# Nanobody design against the hypervirulence associated protein TUDOR domain-containing protein

The binder, a 123-residue nanobody, covers a lysine-rich patch of the hypervirulence associated protein TUDOR domain-containing protein. This surface centres on a short helix near the end of the target sequence and takes in the neighbouring strands and loops.

Target sequence: MAKNKDSSSGKEPAKGDKVAWSSHGSETTGTVQKKITERTEAAGRTVAASPDDPQYEVRSDKSGRTAVHKPSALKKKKK

Starting binder: QLQLQESGPGLVKPSETLSLTCTVSGGSVSESGYAWGWIRQPPGKGLEWIGHIGSWGFTDYNPSLENRVTISVDTSKNQFSLKLSSVTAADTAVYYCARGDYDDSDEVRFDVRGQGTLVTVSS

This is the structural model for those sequences.
Amino acid sequence: MAKNKDSSSGKEPAKGDKVAWSSHGSETTGTVQKKITERTEAAGRTVAASPDDPQYEVRSDKSGRTAVHKPSALKKKKK
Amino acid sequence: QLQLQESGPGLVKPSETLSLTCTVSGGSVSESGYAWGWIRQPPGKGLEWIGHIGSWGFTDYNPSLENRVTISVDTSKNQFSLKLSSVTAADTAVYYCARGDYDDSDEVRFDVRGQGTLVTVSS
């Protein structure tokens, strides 16, 4: 089973969510683009995701660049 | 100012479950973006990361322990907890709860730590 104990009430990042993460040693804000559930190449690296260990592609508000992060590392932001 | 305090039994029998609670004051365990975690130091050895729980309730555990570890949060009490099942003498250690931040690579650096509590596994 998945590592989190999901409820249907927004217990994971969803496309369009505003989030923040660490980039270059500081907080970066942006928007969730998609959920990654398989090993793939994204954001210039191999992303070792699985259905039980998903990761999320995010896009920076300022630079427009994408990154991939674990859900645990994505800070929720108010819209 | 954020403070963390471990609590729980100091003596646990082999094969049973070690259960500890960390009470958070001066901050909120529900604040998004932090990791709330557990580390331990067996006698005469270095610090060993056990695991942490982060944003959205997702957990990350030390692979060597993941089959025996559960970390959870009780937001109503502003606490998070550790359960380590099927303990042996090798699990005797000082246990610390901690808060940390995620770096650019999603690794956690713990920046606030409790005083620690000794848990002895013995018959």
């Amino acid at each position: 089973m998945a590592k989190n104990k999901d409820s249907s009430s927004g217990k994971e990042p969803a496309k369009g969510d505003k989030v923040a993460w660490s980039s270059h040693g500081s907080e970066t804000t942006g928007t969730v683009q998609k959920k990654i559930t398989e090993r793939t190449e994204a954001a210039g690296r191999t992303v070792a995701a699985s259905p039980d260990d998903p990761q999320y592609e995010v896009r920076s508000d300022k630079s427009g660049r994408t990154a991939v992060h674990k859900p645990s590392a994505l800070k929720k932001k108010k819209k | 100012q954020l403070q963390l305090q471990e609590s729980g039994p100091g003596l646990v029998k082999p094969s049973e479950t070690l259960s500890l609670t960390c009470t958070v004051s001066g901050g909120s365990v529900s604040e998004s973006g932090y990791a709330w975690g557990w580390i331990r130091q067996p006698p005469g050895k270095g610090l060993e990361w056990i695991g942490h729980i982060g944003s959205w309730g997702f957990t990350d555990y030390n692979p060597s322990l993941e089959n025996r570890v559960t970390i959870s949060v009780d937001t109503s009490k502003n606490q998070f907890s550790l359960k380590l099942s099927s303990v042996t003498a090798a699990d005797t250690a000082v246990y610390y709860c901690a808060r940390g931040d995620y770096d650019d690579s999603d690794e956690v650096r713990f920046d606030v730590r409790g005083q620690g509590t000794l848990v002895t596994v013995s018959s």

Residues are numbered sequentially along each chain, not by an antibody scheme. All structures and changes in binding described here come from computation, not experiment. Each variant carries one binder mutation and is compared with the baseline, the best design up to that point.

## 1. D60L

Asp60, in the binder's CDR2, forms a salt bridge with target Lys70. With D60L in place, the target is predicted to be engaged far worse than by the baseline. The variant has no reliable pose. Leucine is similar in size to aspartate but offers neither charge nor side-chain hydrogen bonds, which probably suits this polar spot poorly.

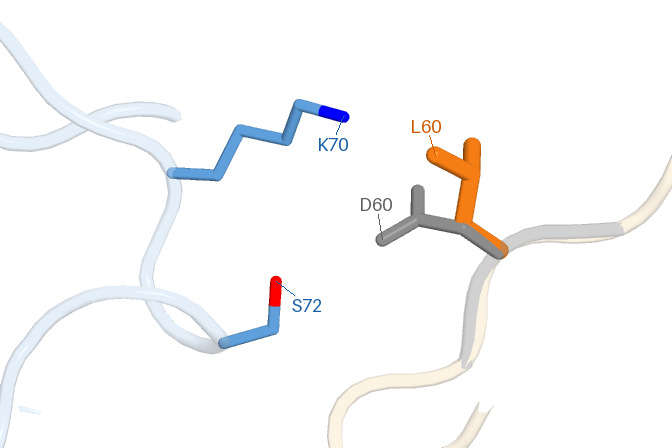
D60L is laid onto the baseline pose, with the old side chain in gray, the new one in orange and target Lys70 and Ser72 in blue. Each close-up shows one of several predicted models, with close polar atoms joined by dashes; some don't hold up in repeat predictions, and the text doesn't count them.

## 2. S55D

Ser55 in CDR2 rests against target Ser72 and hydrogen-bonds to the backbone of Ser72 and Leu74. For the binder carrying S55D, the modelled association is disfavored relative to the baseline. The new contacts are uncertain, but a larger, charged group may fit badly so close to the target's main chain.

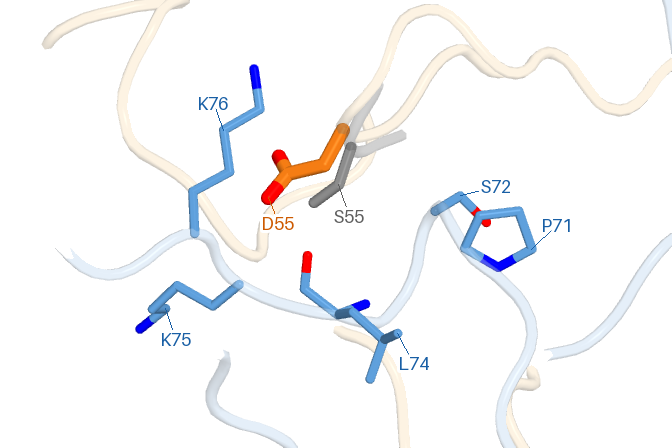
S55D is shown beside target Pro71, Ser72 and Leu74.

## 3. S32R

Ser32 in CDR1 touches target Lys75 and Lys76 and hydrogen-bonds to the latter's backbone. The predicted effect of S32R is much weaker binding. No dependable placement emerges, perhaps because the long, positive arginine is repelled by the target's run of lysines.

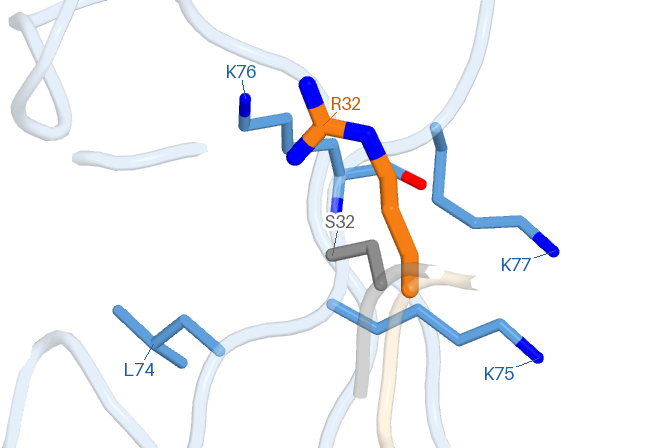
S32R is overlaid on the baseline pose near target Lys75, Lys76 and Lys77.

## 4. W56E

Trp56 in CDR2 lies against target Lys11, Glu12, Pro13, Pro71 and Lys76, with hydrogen bonds to the backbone of Pro71 and Leu74. With W56E, affinity is expected to decrease sharply. The binder cannot be positioned with confidence. Glutamate could pair with nearby lysines, but it probably cannot replace a broad ring that bridges two stretches of the target chain.

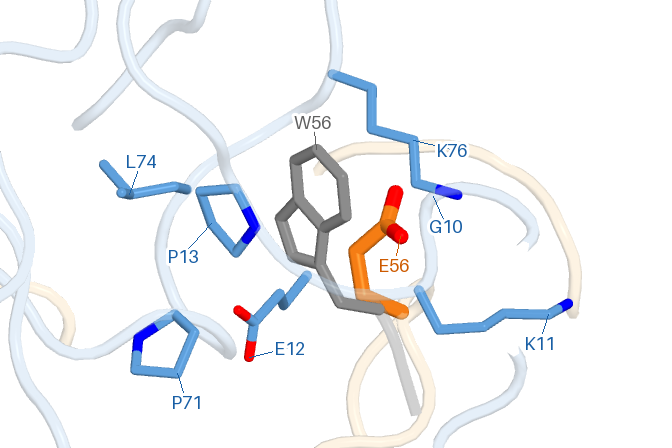
W56E is superimposed on the baseline pose among target Lys11, Glu12, Pro13, Pro71 and Lys76.

## 5. F58M

Phe58, also in CDR2, contacts target Asn4, Glu12, Pro71 and Ser72. F58M seems to diminish predicted affinity greatly, and it leaves the arrangement of the complex unclear. Methionine is still hydrophobic, so the loss may reflect a need for a flat, rigid ring against the target's proline.

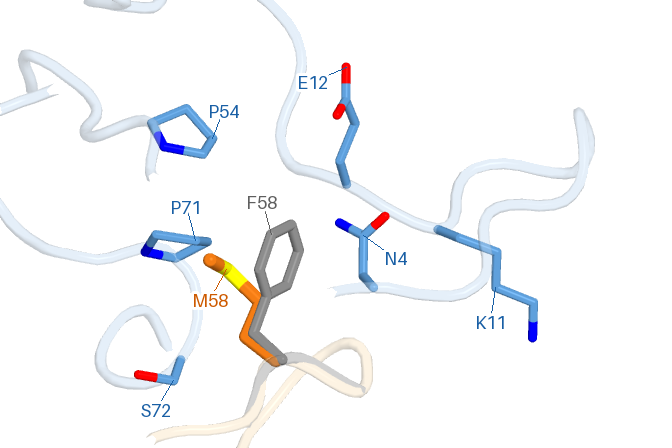
F58M is laid onto the baseline pose by target Asn4, Glu12, Pro71 and Ser72.

## 6. W56M

W56M puts a flexible, nonpolar chain where the binder's tryptophan spans target Pro13 and Pro71. With this mutation in place, modelled engagement is far worse than for the baseline. No trustworthy contacts are available, but hydrophobic character alone appears insufficient without the indole's area and hydrogen-bond donor.

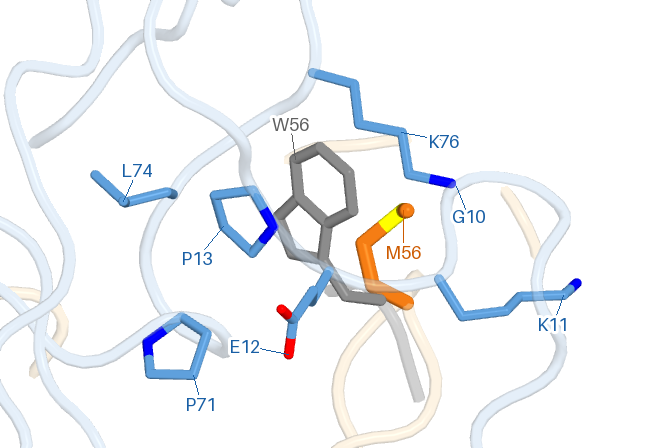
W56M is overlaid on the baseline pose with target Lys11, Pro13, Pro71 and Leu74.

## 7. F58H

F58H exchanges the binder's phenyl ring, next to target Glu12, Pro71 and Ser72, for an imidazole. The computed association is strongly disfavored relative to the baseline, and the pose is unresolved. Histidine is aromatic but smaller and more polar, which suggests that flatness alone is not enough.

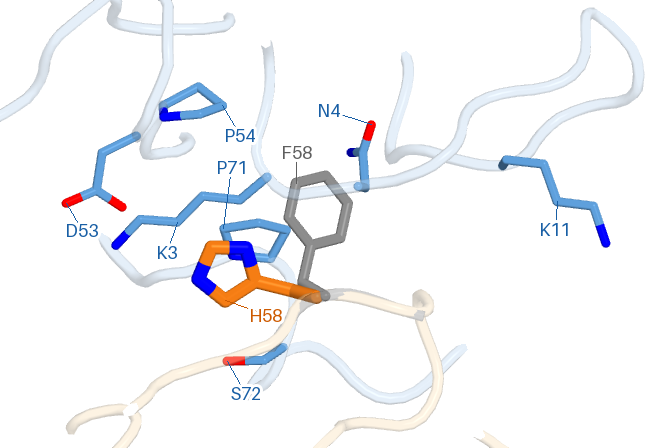
F58H is superimposed on the baseline pose near target Asn4, Pro71 and Ser72.

## 8. F58I

F58I introduces a branched aliphatic side chain where binder Phe58 meets the start of the target helix at Pro71 and Ser72. Binding is predicted to get much weaker. The geometry is uncertain, but isoleucine plausibly lacks the ring's reach and flat face.

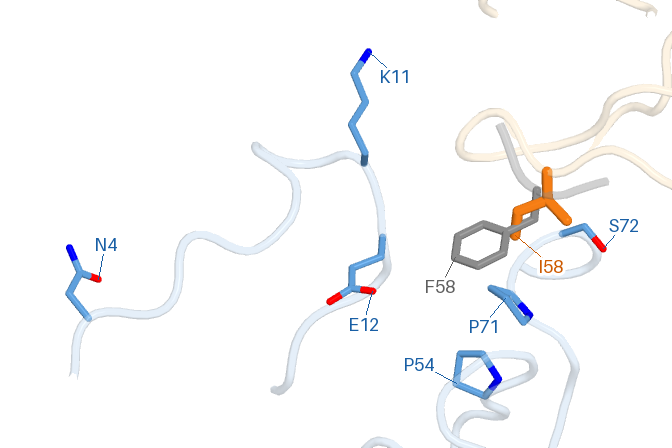
F58I is shown with target Asn4, Glu12, Pro71 and Ser72.

## 9. S32N

S32N places an amide at the CDR1 position where serine contacts target Lys75 and Lys76. Affinity is expected to increase, and this variant becomes the baseline.

Asn32 keeps the contact with Lys75 and the hydrogen bond to the Lys76 backbone, though it no longer packs against Lys76. Elsewhere, binder Phe58 picks up target Lys5, while binder Trp56 loses its hydrogen bond to target Pro71. A compact, neutral side chain may suit the lysines better than arginine does, but the contacts do not clearly explain the gain over serine.

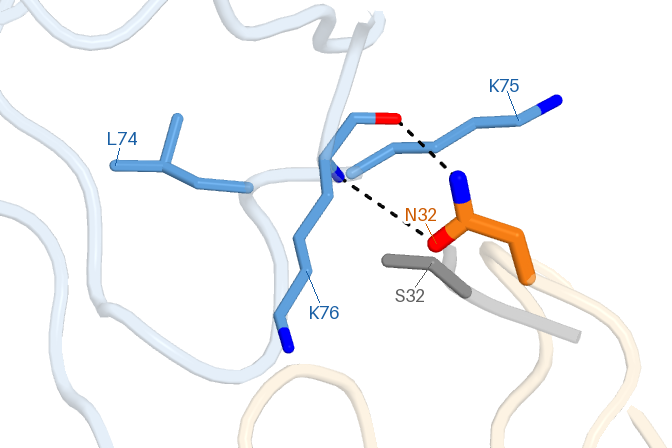
S32N is shown next to target Leu74, Lys75 and Lys76.

## 10. Y102F

Tyr102 in CDR3 sits against Ser72 and Ala73 of the target helix. Y102F, which removes only the hydroxyl, seems to enhance predicted affinity, and it joins S32N in the baseline.

Phe102 touches the same residues, so the ring apparently supplies the packing, and the hydroxyl may have been costly to shield from water. Binder Asp60 loses its salt bridge to target Lys70 and, in this design, hydrogen-bonds to target Ser72. The D60L result may therefore reflect a need for polarity more than for that particular ion pair.

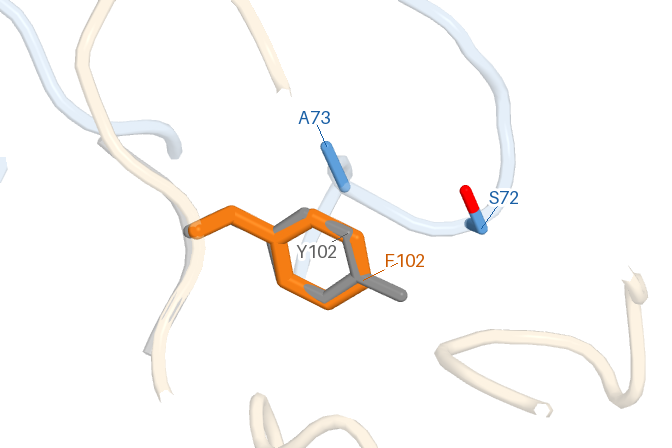
Y102F is shown against target Ser72 and Ala73.

## 11. F58E

In the current baseline, binder Phe58 lies against target Glu12, Pro71 and Ser72. With F58E in place, the target is predicted to be engaged far worse. The modelling settles on no clear pose. Glutamate removes the ring and may also be repelled by Glu12.

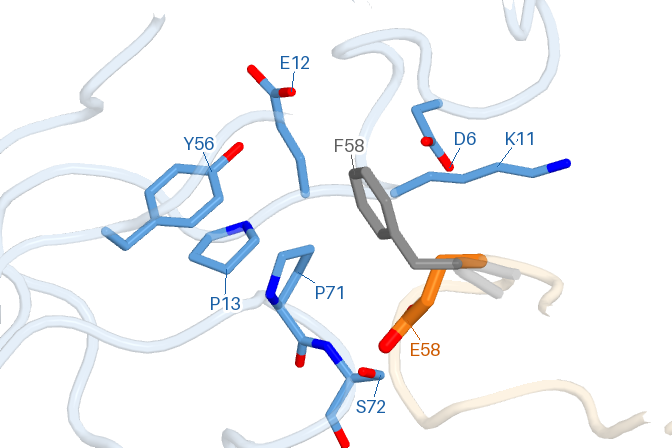
F58E is shown among target Lys11, Glu12, Pro71 and Ser72.

## 12. D106M

Asp106 in CDR3 hydrogen-bonds to target His69 and the Lys70 backbone, and nestles against both residues and Ala73. For the binder carrying D106M, the computed association is heavily disfavored relative to the baseline. The new contacts cannot be assigned reliably. Methionine probably fails to replace the short carboxylate's hydrogen bonds.

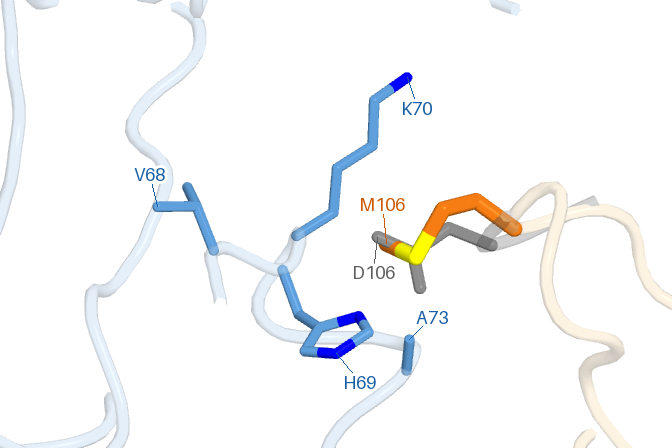
D106M is shown by target His69, Lys70 and Ala73.

## 13. F102L

F102L replaces the binder ring that covers target Ser72 and Ala73 with a smaller, branched hydrophobe. The expected effect is much weaker binding. With the placement in doubt, one possible reason is that leucine covers this part of the helix less well than a flat ring.

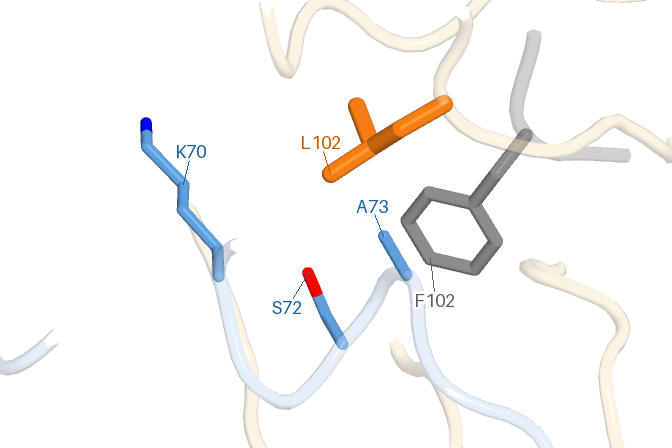
F102L is shown near target Lys70, Ser72 and Ala73.

## 14. D104E

Asp104 in CDR3 touches target Ser23 and hydrogen-bonds to Ser22 and the backbone of Ser23, His24 and Gly25. With D104E, affinity is predicted to stay about the same, so the baseline keeps aspartate. Glu104 retains only the bond to the His24 backbone. The contacts do not explain why this costs so little, although keeping a carboxylate near the loop may be sufficient.

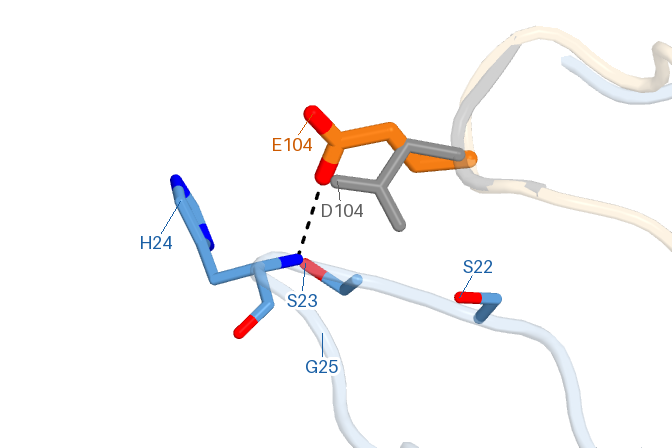
D104E is shown beside target Ser22, Ser23, His24 and Gly25.

## 15. W56I

Binder Trp56 now contacts target Lys11, Glu12, Pro13 and Lys76 and hydrogen-bonds to the Leu74 backbone. W56I appears to diminish computed affinity severely, with no convincing bound arrangement. Like glutamate and methionine, isoleucine is probably too small to fill the site, and its side chain cannot donate a hydrogen bond.

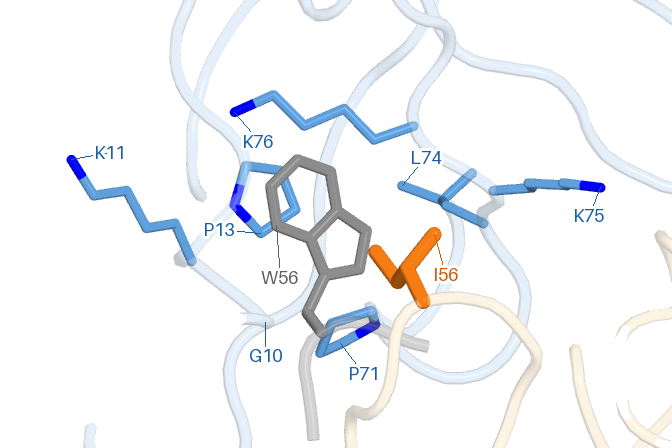
W56I is shown among target Lys11, Pro13, Leu74 and Lys76.

## 16. D104Y

D104Y puts an aromatic side chain where the binder's aspartate bonds to the target from Ser22 to Gly25. With it in place, modelled engagement is worse than for the baseline. Tyr104 leans on target His24 but makes none of those hydrogen bonds. Together with D104E, this suggests that ring packing does not make up for the carboxylate.

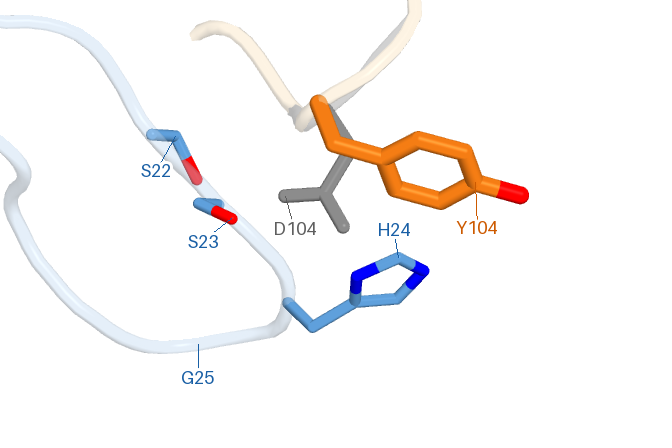
D104Y is shown with target Ser22, Ser23, His24 and Gly25.

## 17. F102W

F102W enlarges the binder ring resting on target Ser72 and Ala73. The predicted association is strongly disfavored relative to the baseline. Trp102 keeps both contacts and also reaches target Lys70. Binder Phe58 gains a contact with target Asn4, and binder Asp60 with target Ala2 and Lys70. These additions do not account for the decline, though the bulkier ring may push the binder into a poorer fit.

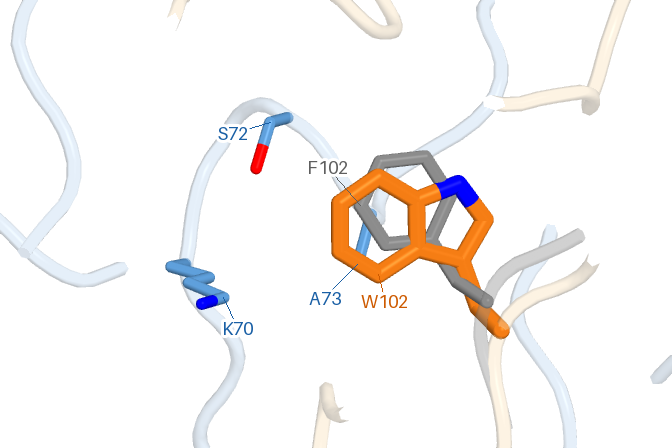
F102W is shown against target Lys70, Ser72 and Ala73.

## The final design

The best design overall is variant 10, which carries S32N and Y102F. It is predicted to bind far better than the starting nanobody, with moderate confidence in the modelled interface.

Final binder: QLQLQESGPGLVKPSETLSLTCTVSGGSVSENGYAWGWIRQPPGKGLEWIGHIGSWGFTDYNPSLENRVTISVDTSKNQFSLKLSSVTAADTAVYYCARGDFDDSDEVRFDVRGQGTLVTVSS

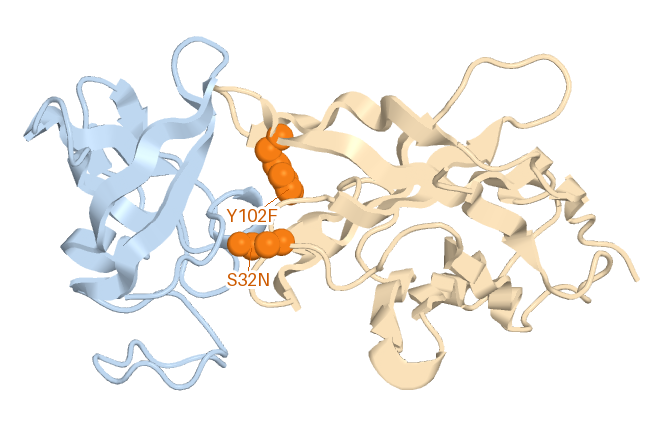
The final complex is shown with the target in pale blue, the binder in pale orange and the S32N and Y102F side chains as orange spheres.

## What this target wants from a binder

The predictions favor an aromatic core around the target's short helix: binder Trp56 against target Lys11 to Pro13 and Lys76, Phe58 against target Pro71 and Ser72, and Phe102 over target Ser72 and Ala73. Shape appears to matter closely, since phenylalanine at 102 fares better than tyrosine and far better than leucine or tryptophan.

Around this core, they favor compact polar residues, many of which bond to the target's backbone. In the binder these are asparagine at 32, serine at 55, aspartate at 60 and 106, and either aspartate or glutamate at 104.

The predictions argue against giving up the aromatic rings, replacing the aspartates with hydrophobic or aromatic residues, and placing arginine beside the target's terminal lysines. Despite the lysine-rich surface, they also disfavor new acidic side chains at binder positions 55, 56 and 58, where local fit seems to matter more than complementary charge.